Mutations in a minibinder against a Cyclobacterium RelE/ParE toxin

A binder at this site had to cover nonpolar side chains interspersed with lysines and glutamates, whose charges are costly to bury without a partner. The target was a RelE/ParE family toxin from a type II toxin-antitoxin system of Cyclobacterium. All structures and effects on binding were computed, and none was measured.

Target sequence: MSYKVIPTPNFKKLAKKLAKKYPSLKTDLQYLIETLVENPASGTPLGHNLYKIRMKISSKNRGKSGGARVITFLVTDDQEVYLLHIYDKSQLENLTKDQLVDLLKNAGL

Starting binder sequence: GFRPYYRLRFKLRELEAMAARGDDPEEILRLVLIGLGFIKIEIIFLDEDDPEDREVEYLFKALFREYMRLRRIVKRRIRRAAQ

The two are predicted to dock like this:
């Protein structure tokens, strides 16, 4: 069953900012779209239909190690997967429960 | 820019031809959903301050509506086949 992939306004803002650092980001996101359409629950479950997905950044210096993380929200009843958040792994602390709740609120979910 | 728009428009023509031939509607739906996602990604990276990119955005939004029309047709065929 194929899913519709929906970037949120917050995701769009963050992706645009990250693409200034990594020129390949548009292409890398298109590959992620192909994956999520058929496999929307890929990645590490965070609870409450949230997932953390590893995404390669092809233009990253460190031989493509490190990559990015994308936070998704799965709506199985509607066959939709929302892209809520994206960040560079090298900048990462784990997202707190409060931060995840804020991501859902900002997306109107 | 214009080059990704023409690629996605050409892909839509291919998908419409597949649908007209009666090709597998589940595969067509998968490819339509990928195309819709690609259009959304392309729009993210347009420069809103560039008048040319505002024109390109209008084209992508119209193309998005065409992909959605094909999605509806293909989903209807899947539902009929399941009955």
């Amino acid at each position: 069953m194929s899913y519709k992939v929906i970037p949120t306004p917050n995701f769009k803002k963050l992706a645009k900012k990250l693409a200034k650092k990594y020129p390949s980001l548009k292409t890398d996101l298109q590959y992620l779209i192909e994956t999520l359409v058929e496999n929307p629950a890929s990645g590490t479950p965070l609870g409450h239909n949230l997932y953390k997905i590893r995404m390669k950044i092809s233009s990253k210096n460190r031989g493509k190690s490190g990559g990015a993380r994308v936070i998704t929200f799965l709506v199985t009843d509607d066959q939709e997967v929302y892209l809520l958040h994206i960040y560079d792994k090298s900048q990462l602390e784990n997202l707190t429960k409060d931060q995840l709740v804020d991501l859902l609120k900002n997306a109107g979910l | 820019g214009f080059r990704p728009y023409y690629r996605l428009r050409f892909k839509l023509r291919e998908l419409e031809a597949m649908a007209a031939r009666g090709d597998d509607p589940e595969e067509i739906l998968r490819l339509v959903l990928i195309g819709l996602g690609f259009i959304k990604i392309e729009i993210i990276f347009l420069d809103e301050d560039d008048p040319e990119d505002r024109e390109v955005e209008y084209l992508f939004k119209a193309l998005f509506r065409e992909y959605m029309r094909l999605r509806r047709i293909v989903k209807r065929r899947i539902r009929r086949a399941a009955q």

The 83-residue binder laid its second helix across the target's helices and an adjoining strand. Each design was made from, and compared with, the best one so far, called the parent. All mutations were in the binder.

1. Leucine 33 was changed to isoleucine and phenylalanine 45 to asparagine. Leu33 had touched target Ser2, Tyr3, Lys4 and Val37, while Phe45 lay among target Ala15, Lys16, Ala19, Lys26 and Leu29. Predicted binding was much weaker, and no reliable pose emerged. A small amide probably covered the ring's patch poorly, although the altered branching at position 33 may also have mattered.

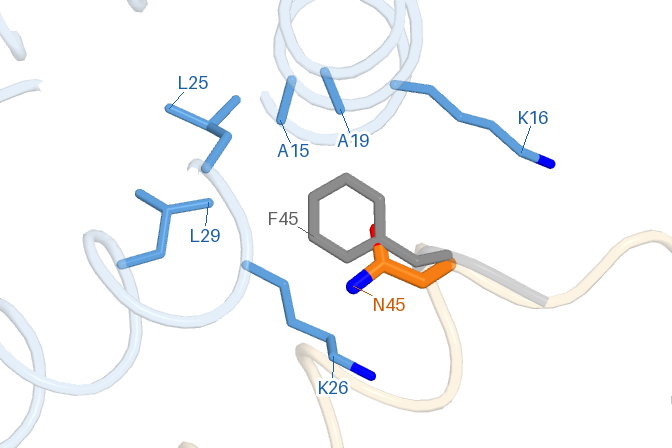
Phenylalanine 45 to asparagine, overlaid on the parent's pose near target Ala15, Ala19 and Leu29, with the old side chain gray, the new one orange and target residues blue. Only one of the repeated predictions is pictured each time, with dashes for its possible hydrogen bonds; a bond that most other predictions lack is treated as absent in the text.

2. This design combined glutamate 42 to aspartate with leucine 46 to glutamine. Glu42 had formed a salt bridge with target Lys26 and a hydrogen bond to target Gln30; Leu46 had a backbone hydrogen bond with target Lys16. The modelled interface deteriorated sharply, leaving the binder's placement uncertain. Aspartate kept the charge but may have been too short, and the glutamine's share was unknown.

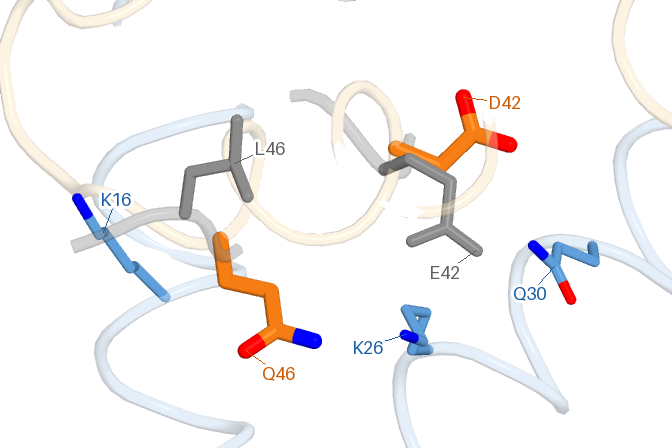
Glutamate 42 to aspartate and leucine 46 to glutamine, overlaid on the parent's pose with target Lys16, Lys26 and Gln30.

3. Isoleucine 34, which rested against target Glu34 and Val37, was mutated to valine, as was phenylalanine 45 on the patch around target Ala19. The pair was predicted to weaken binding greatly, and no dependable arrangement was found. Both mutations removed nonpolar surface, with the larger loss at position 45.

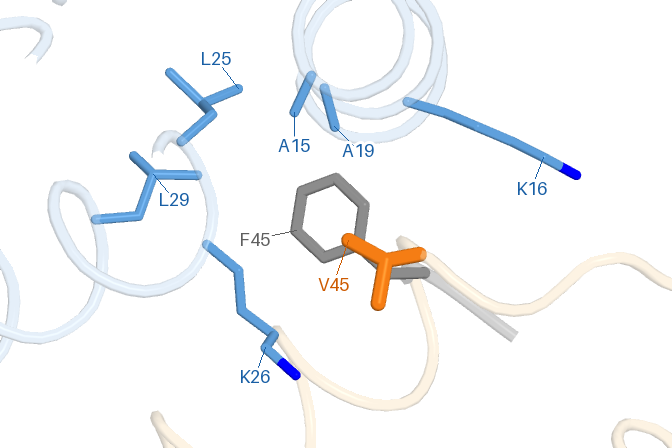
Phenylalanine 45 to valine, with target Ala15, Lys16, Ala19 and Leu29.

4. Arginine 30 to threonine accompanied glutamate 42 to aspartate. Arg30 had contacted target Glu38, and Glu42 target Lys26 and Gln30. Predicted binding was far weaker, with no well-defined complex. Either shortened side chain could have fallen out of reach of its partners.

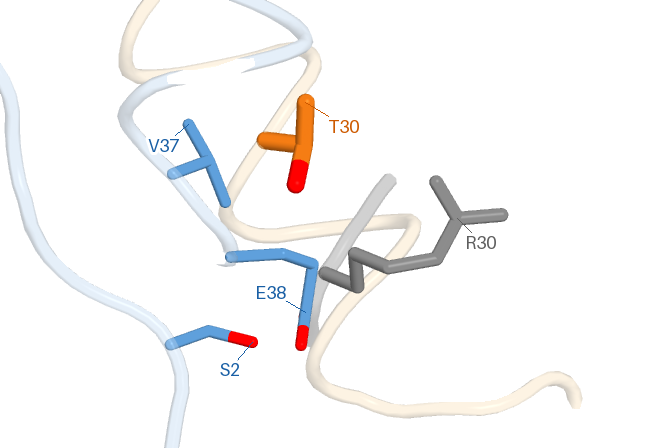
Arginine 30 to threonine, overlaid on the parent's pose with target Ser2, Val37 and Glu38.

5. Leucine 12, in the first helix and without persistent target contact, was changed to phenylalanine. The modelled interface deteriorated severely, and the binder could not be placed with confidence. Interface contacts offered no explanation; the ring may have disturbed the binder's own packing.

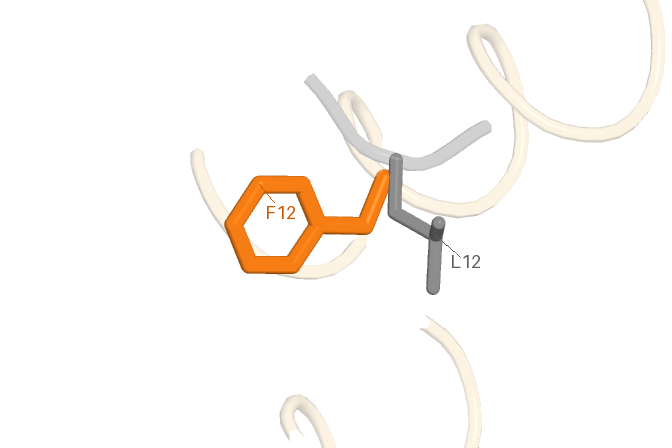
Leucine 12 to phenylalanine, overlaid on the parent's pose, with no target residue close enough to draw.

6. The mutations were proline 4 to aspartate and phenylalanine 45 to tryptophan. Pro4, in the first helix, had only grazed target Lys26, whereas Phe45 lay closely against it and its neighbours. Predicted binding was much weaker. Asp4 formed a salt bridge with target Lys26. Trp45 touched target Ala19, Leu25, Lys26 and Leu29 but not Ala15 or Lys16, and binder Ile41 lost target Gln30. The larger ring may have fitted poorly, though the mutations were not separated.

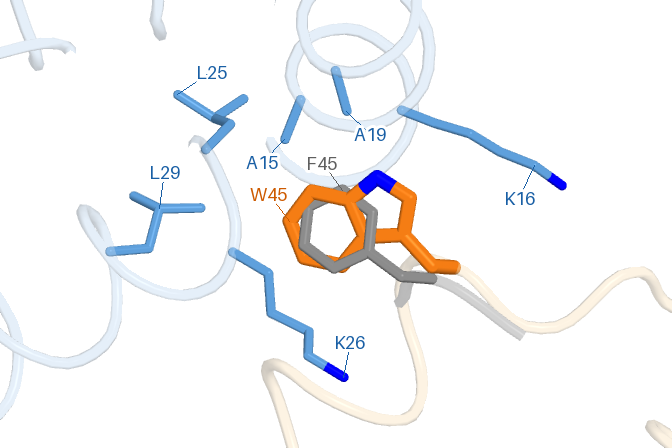
Phenylalanine 45 to tryptophan, with target Ala15, Lys16, Ala19, Leu25, Lys26 and Leu29.

7. Proline 25, in the second helix and lacking any lasting target contact, was mutated to serine. The modelled interface improved, and this design became the parent. Ser25 made no lasting contact either, so the contacts did not explain the gain. Freeing the backbone from proline's constraint may have let the helix settle differently.

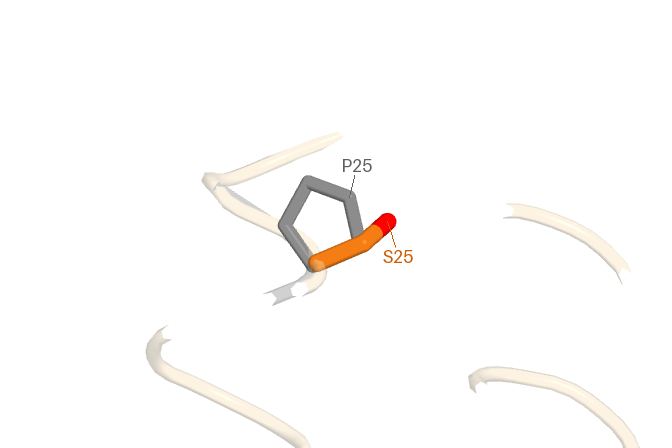
Proline 25 to serine, with no target residue close enough to draw.

8. Glycine 37 to tyrosine was paired with glutamate 42 to arginine. Gly37 had just brushed target Ile33, and Glu42 had engaged target Lys26 and Gln30. These mutations were predicted to weaken binding substantially and yielded no trustworthy pose. Arginine could have repelled the lysine, tyrosine could have crowded the gap beside the isoleucine, or both.

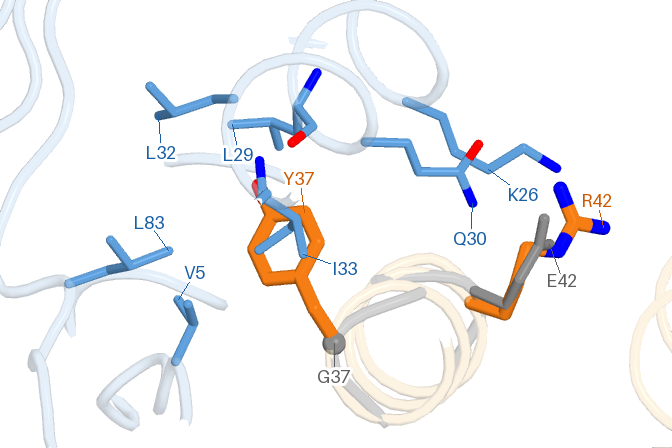
Glycine 37 to tyrosine and glutamate 42 to arginine, overlaid on the parent's pose with target Lys26, Gln30 and Ile33.

9. Phenylalanine 38 was changed to lysine and arginine 71 to glutamate. Phe38 had lain against target Gln30, Ile33 and Glu34; Arg71, in the third helix, had no regular partner on the target. Predicted binding was stronger, and both mutations joined Ser25 in the new parent. Lys38 gave up target Ile33 but still touched Gln30 and Glu34, adding a backbone hydrogen bond with the former and a salt bridge with the latter. Glu71 formed a salt bridge with target Lys4, while binder Ile41 lost target Lys26. Better charge matching probably helped, but neither mutation could be credited alone.

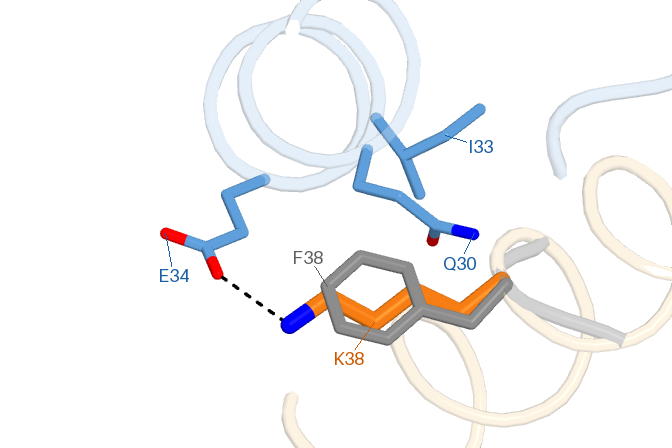
Phenylalanine 38 to lysine, with target Gln30, Ile33 and Glu34.

10. This design carried arginine 30 to glutamine and glutamate 42 to methionine. In the parent, these residues formed salt bridges with target Glu38 and Lys26, respectively. The modelled interface deteriorated markedly. Gln30 of the binder hydrogen-bonded to target Glu38 and touched Ser2, Met42 lay against target Lys26 and Gln30, and binder Leu33 lost target Tyr3. Neutral contacts apparently could not replace the charged pairs.

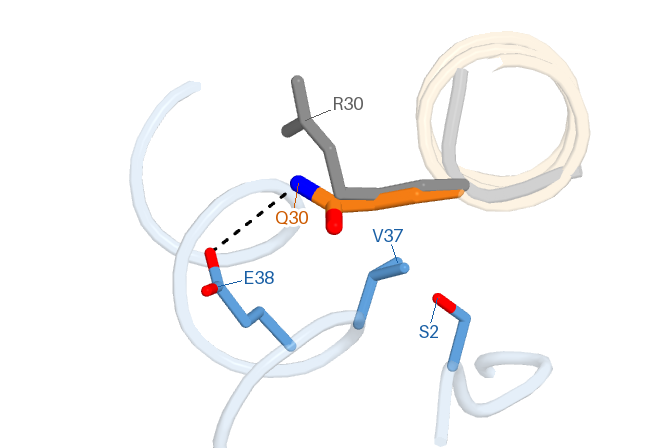
Arginine 30 to glutamine, with target Ser2, Val37 and Glu38.

11. Isoleucine 34 and lysine 40 were both mutated to valine. The former had touched target Glu34 and Val37, the latter target Pro7. Predicted binding was essentially unchanged, and the parent was retained. The pose shifted: Val34 only skimmed target Gln30 and Glu34, and Val40 met target Val5 and Ile33. Binder Leu33 exchanged target Ser2, Tyr3 and Lys4 for Glu38, Ile41 regained target Lys26, and Leu46 recovered its backbone hydrogen bond with target Lys16. Gains and losses seemed to balance.

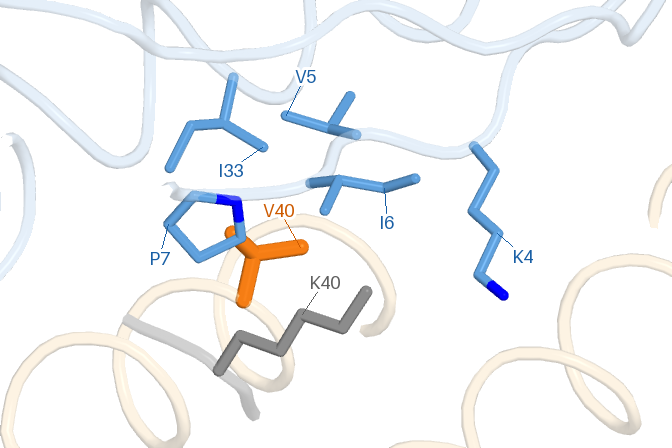
Lysine 40 to valine, with target Val5, Pro7 and Ile33.

12. Arginine 30 to glutamine was combined with isoleucine 44 to histidine. Arg30 had paired with target Glu38, and Ile44 had rested on target Pro7 and Lys12. Predicted binding was far weaker. The glutamine hydrogen-bonded to target Glu38, while His44 touched target Lys12 and Lys16 and hydrogen-bonded to the Lys12 backbone. Both His44 and binder Lys40 were now away from target Pro7. The new hydrogen bonds probably failed to offset the lost salt bridge and nonpolar contact.

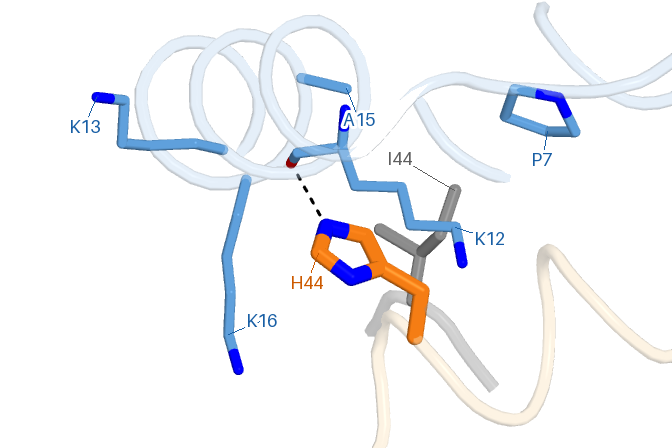
Isoleucine 44 to histidine, with target Pro7, Lys12 and Lys16.

13. Isoleucine 44, next to target Pro7 and Lys12, was changed to glutamine. This mutation was predicted to weaken binding greatly, and the complex had no reliable geometry. Together with the histidine design, it suggested that the proline ring and the lysine's hydrocarbon stem preferred a nonpolar neighbour.

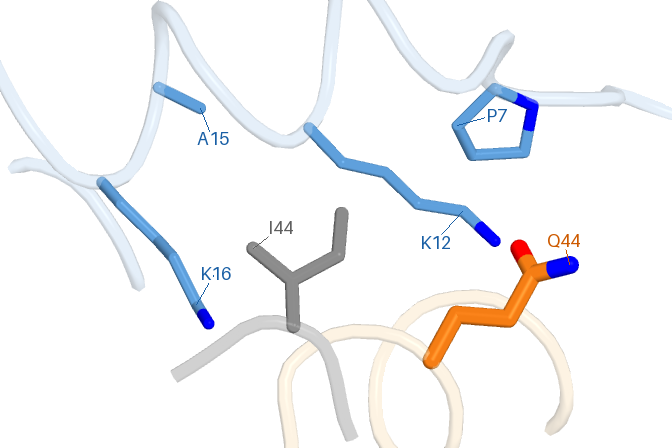
Isoleucine 44 to glutamine, overlaid on the parent's pose with target Pro7 and Lys12.

14. Arginine 30, the salt-bridge partner of target Glu38, was mutated to tyrosine. The modelled interface deteriorated badly, and no convincing placement remained. Like threonine and glutamine, tyrosine lacked a positive charge, pointing to a need for a cation here.

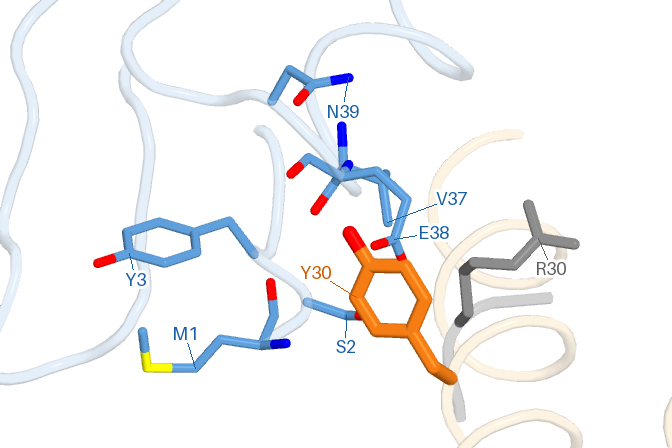
Arginine 30 to tyrosine, overlaid on the parent's pose with target Ser2, Val37 and Glu38.

15. Leucine 29 to glutamate was tested with isoleucine 34 to valine. Binder Leu29 had no sustained target contact, and Ile34 touched target Glu34 and Val37. Predicted binding stayed about the same, so the parent was kept. Glu29 found no lasting partner and Val34 preserved both contacts, although binder Leu33 lost target Tyr3. Valine's tolerance here and in design 11 suggested that position 45 was the main problem in design 3.

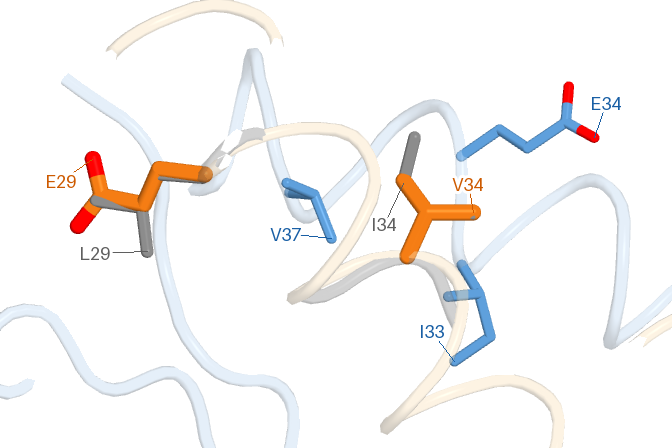
Isoleucine 34 to valine and leucine 29 to glutamate, with target Ile33, Glu34 and Val37.

16. Phenylalanine 45, nestled among target Ala15, Lys16, Ala19, Lys26 and Leu29, was changed to tyrosine. Predicted binding was much weaker, and the pose was unresolved. Only a hydroxyl had been added. With the asparagine, valine and tryptophan designs, this suggested a pocket selective for both size and nonpolar character.

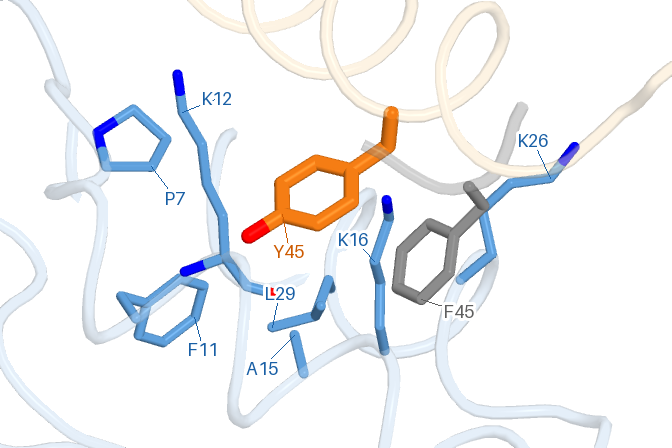
Phenylalanine 45 to tyrosine, overlaid on the parent's pose with target Ala15, Lys16, Lys26 and Leu29.

17. Isoleucine 28, in the second helix and without consistent target contact, was mutated to valine. The modelled interface deteriorated steeply, with no credible binding arrangement. The contacts did not account for this; looser packing within the binder was one possibility.

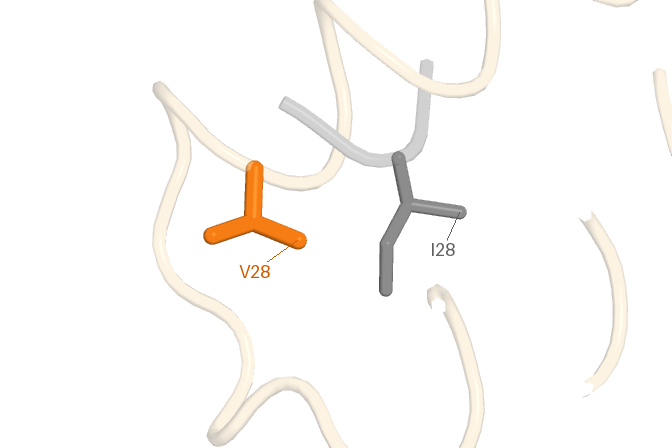
Isoleucine 28 to valine, overlaid on the parent's pose, with no target residue close enough to draw.

Design 9 was the best overall, carrying proline 25 to serine, phenylalanine 38 to lysine and arginine 71 to glutamate. Its interface was modelled with confidence, and its predicted binding was far stronger than that of the starting design.

Final binder sequence: GFRPYYRLRFKLRELEAMAARGDDSEEILRLVLIGLGKIKIEIIFLDEDDPEDREVEYLFKALFREYMRLERIVKRRIRRAAQ

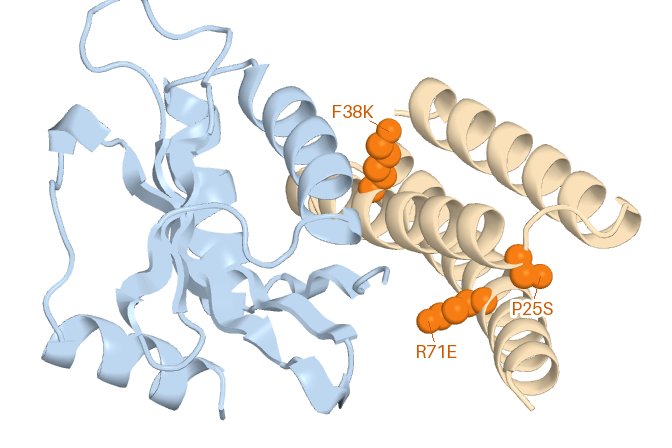
The final complex, with the target pale blue, the binder pale orange and side chains that differ from the start as orange spheres.

For this target, the predictions favored closely fitting nonpolar contacts along the binder's second helix. The clearest were Phe45, among target Ala15, Ala19, Leu29 and the neighbouring lysines, and Ile44, against target Pro7 and Lys12. Binder Leu33 covered target Val37 and the N-terminal segment, and Ile41 covered target Leu29, Gln30 and Ile33, though neither was tested alone. Position 34 accepted isoleucine or valine, and position 40 accepted valine in a shifted pose.

The predictions also favored complementary charges: binder Arg30 with target Glu38, Glu42 with target Lys26, Lys38 with target Glu34, and Glu71 with target Lys4. Only the first of these was probed by a single mutation. Away from the interface, serine was preferred to proline at position 25.

The predictions argued against polar residues at 44, any tested replacement of Phe45 and neutral residues at 30. Shortening, neutralizing or reversing Glu42 also fared poorly, though always alongside another mutation. Binder Leu12 and Ile28 were best left unchanged, since even conservative mutations at these positions, without lasting target contact, greatly weakened predicted binding.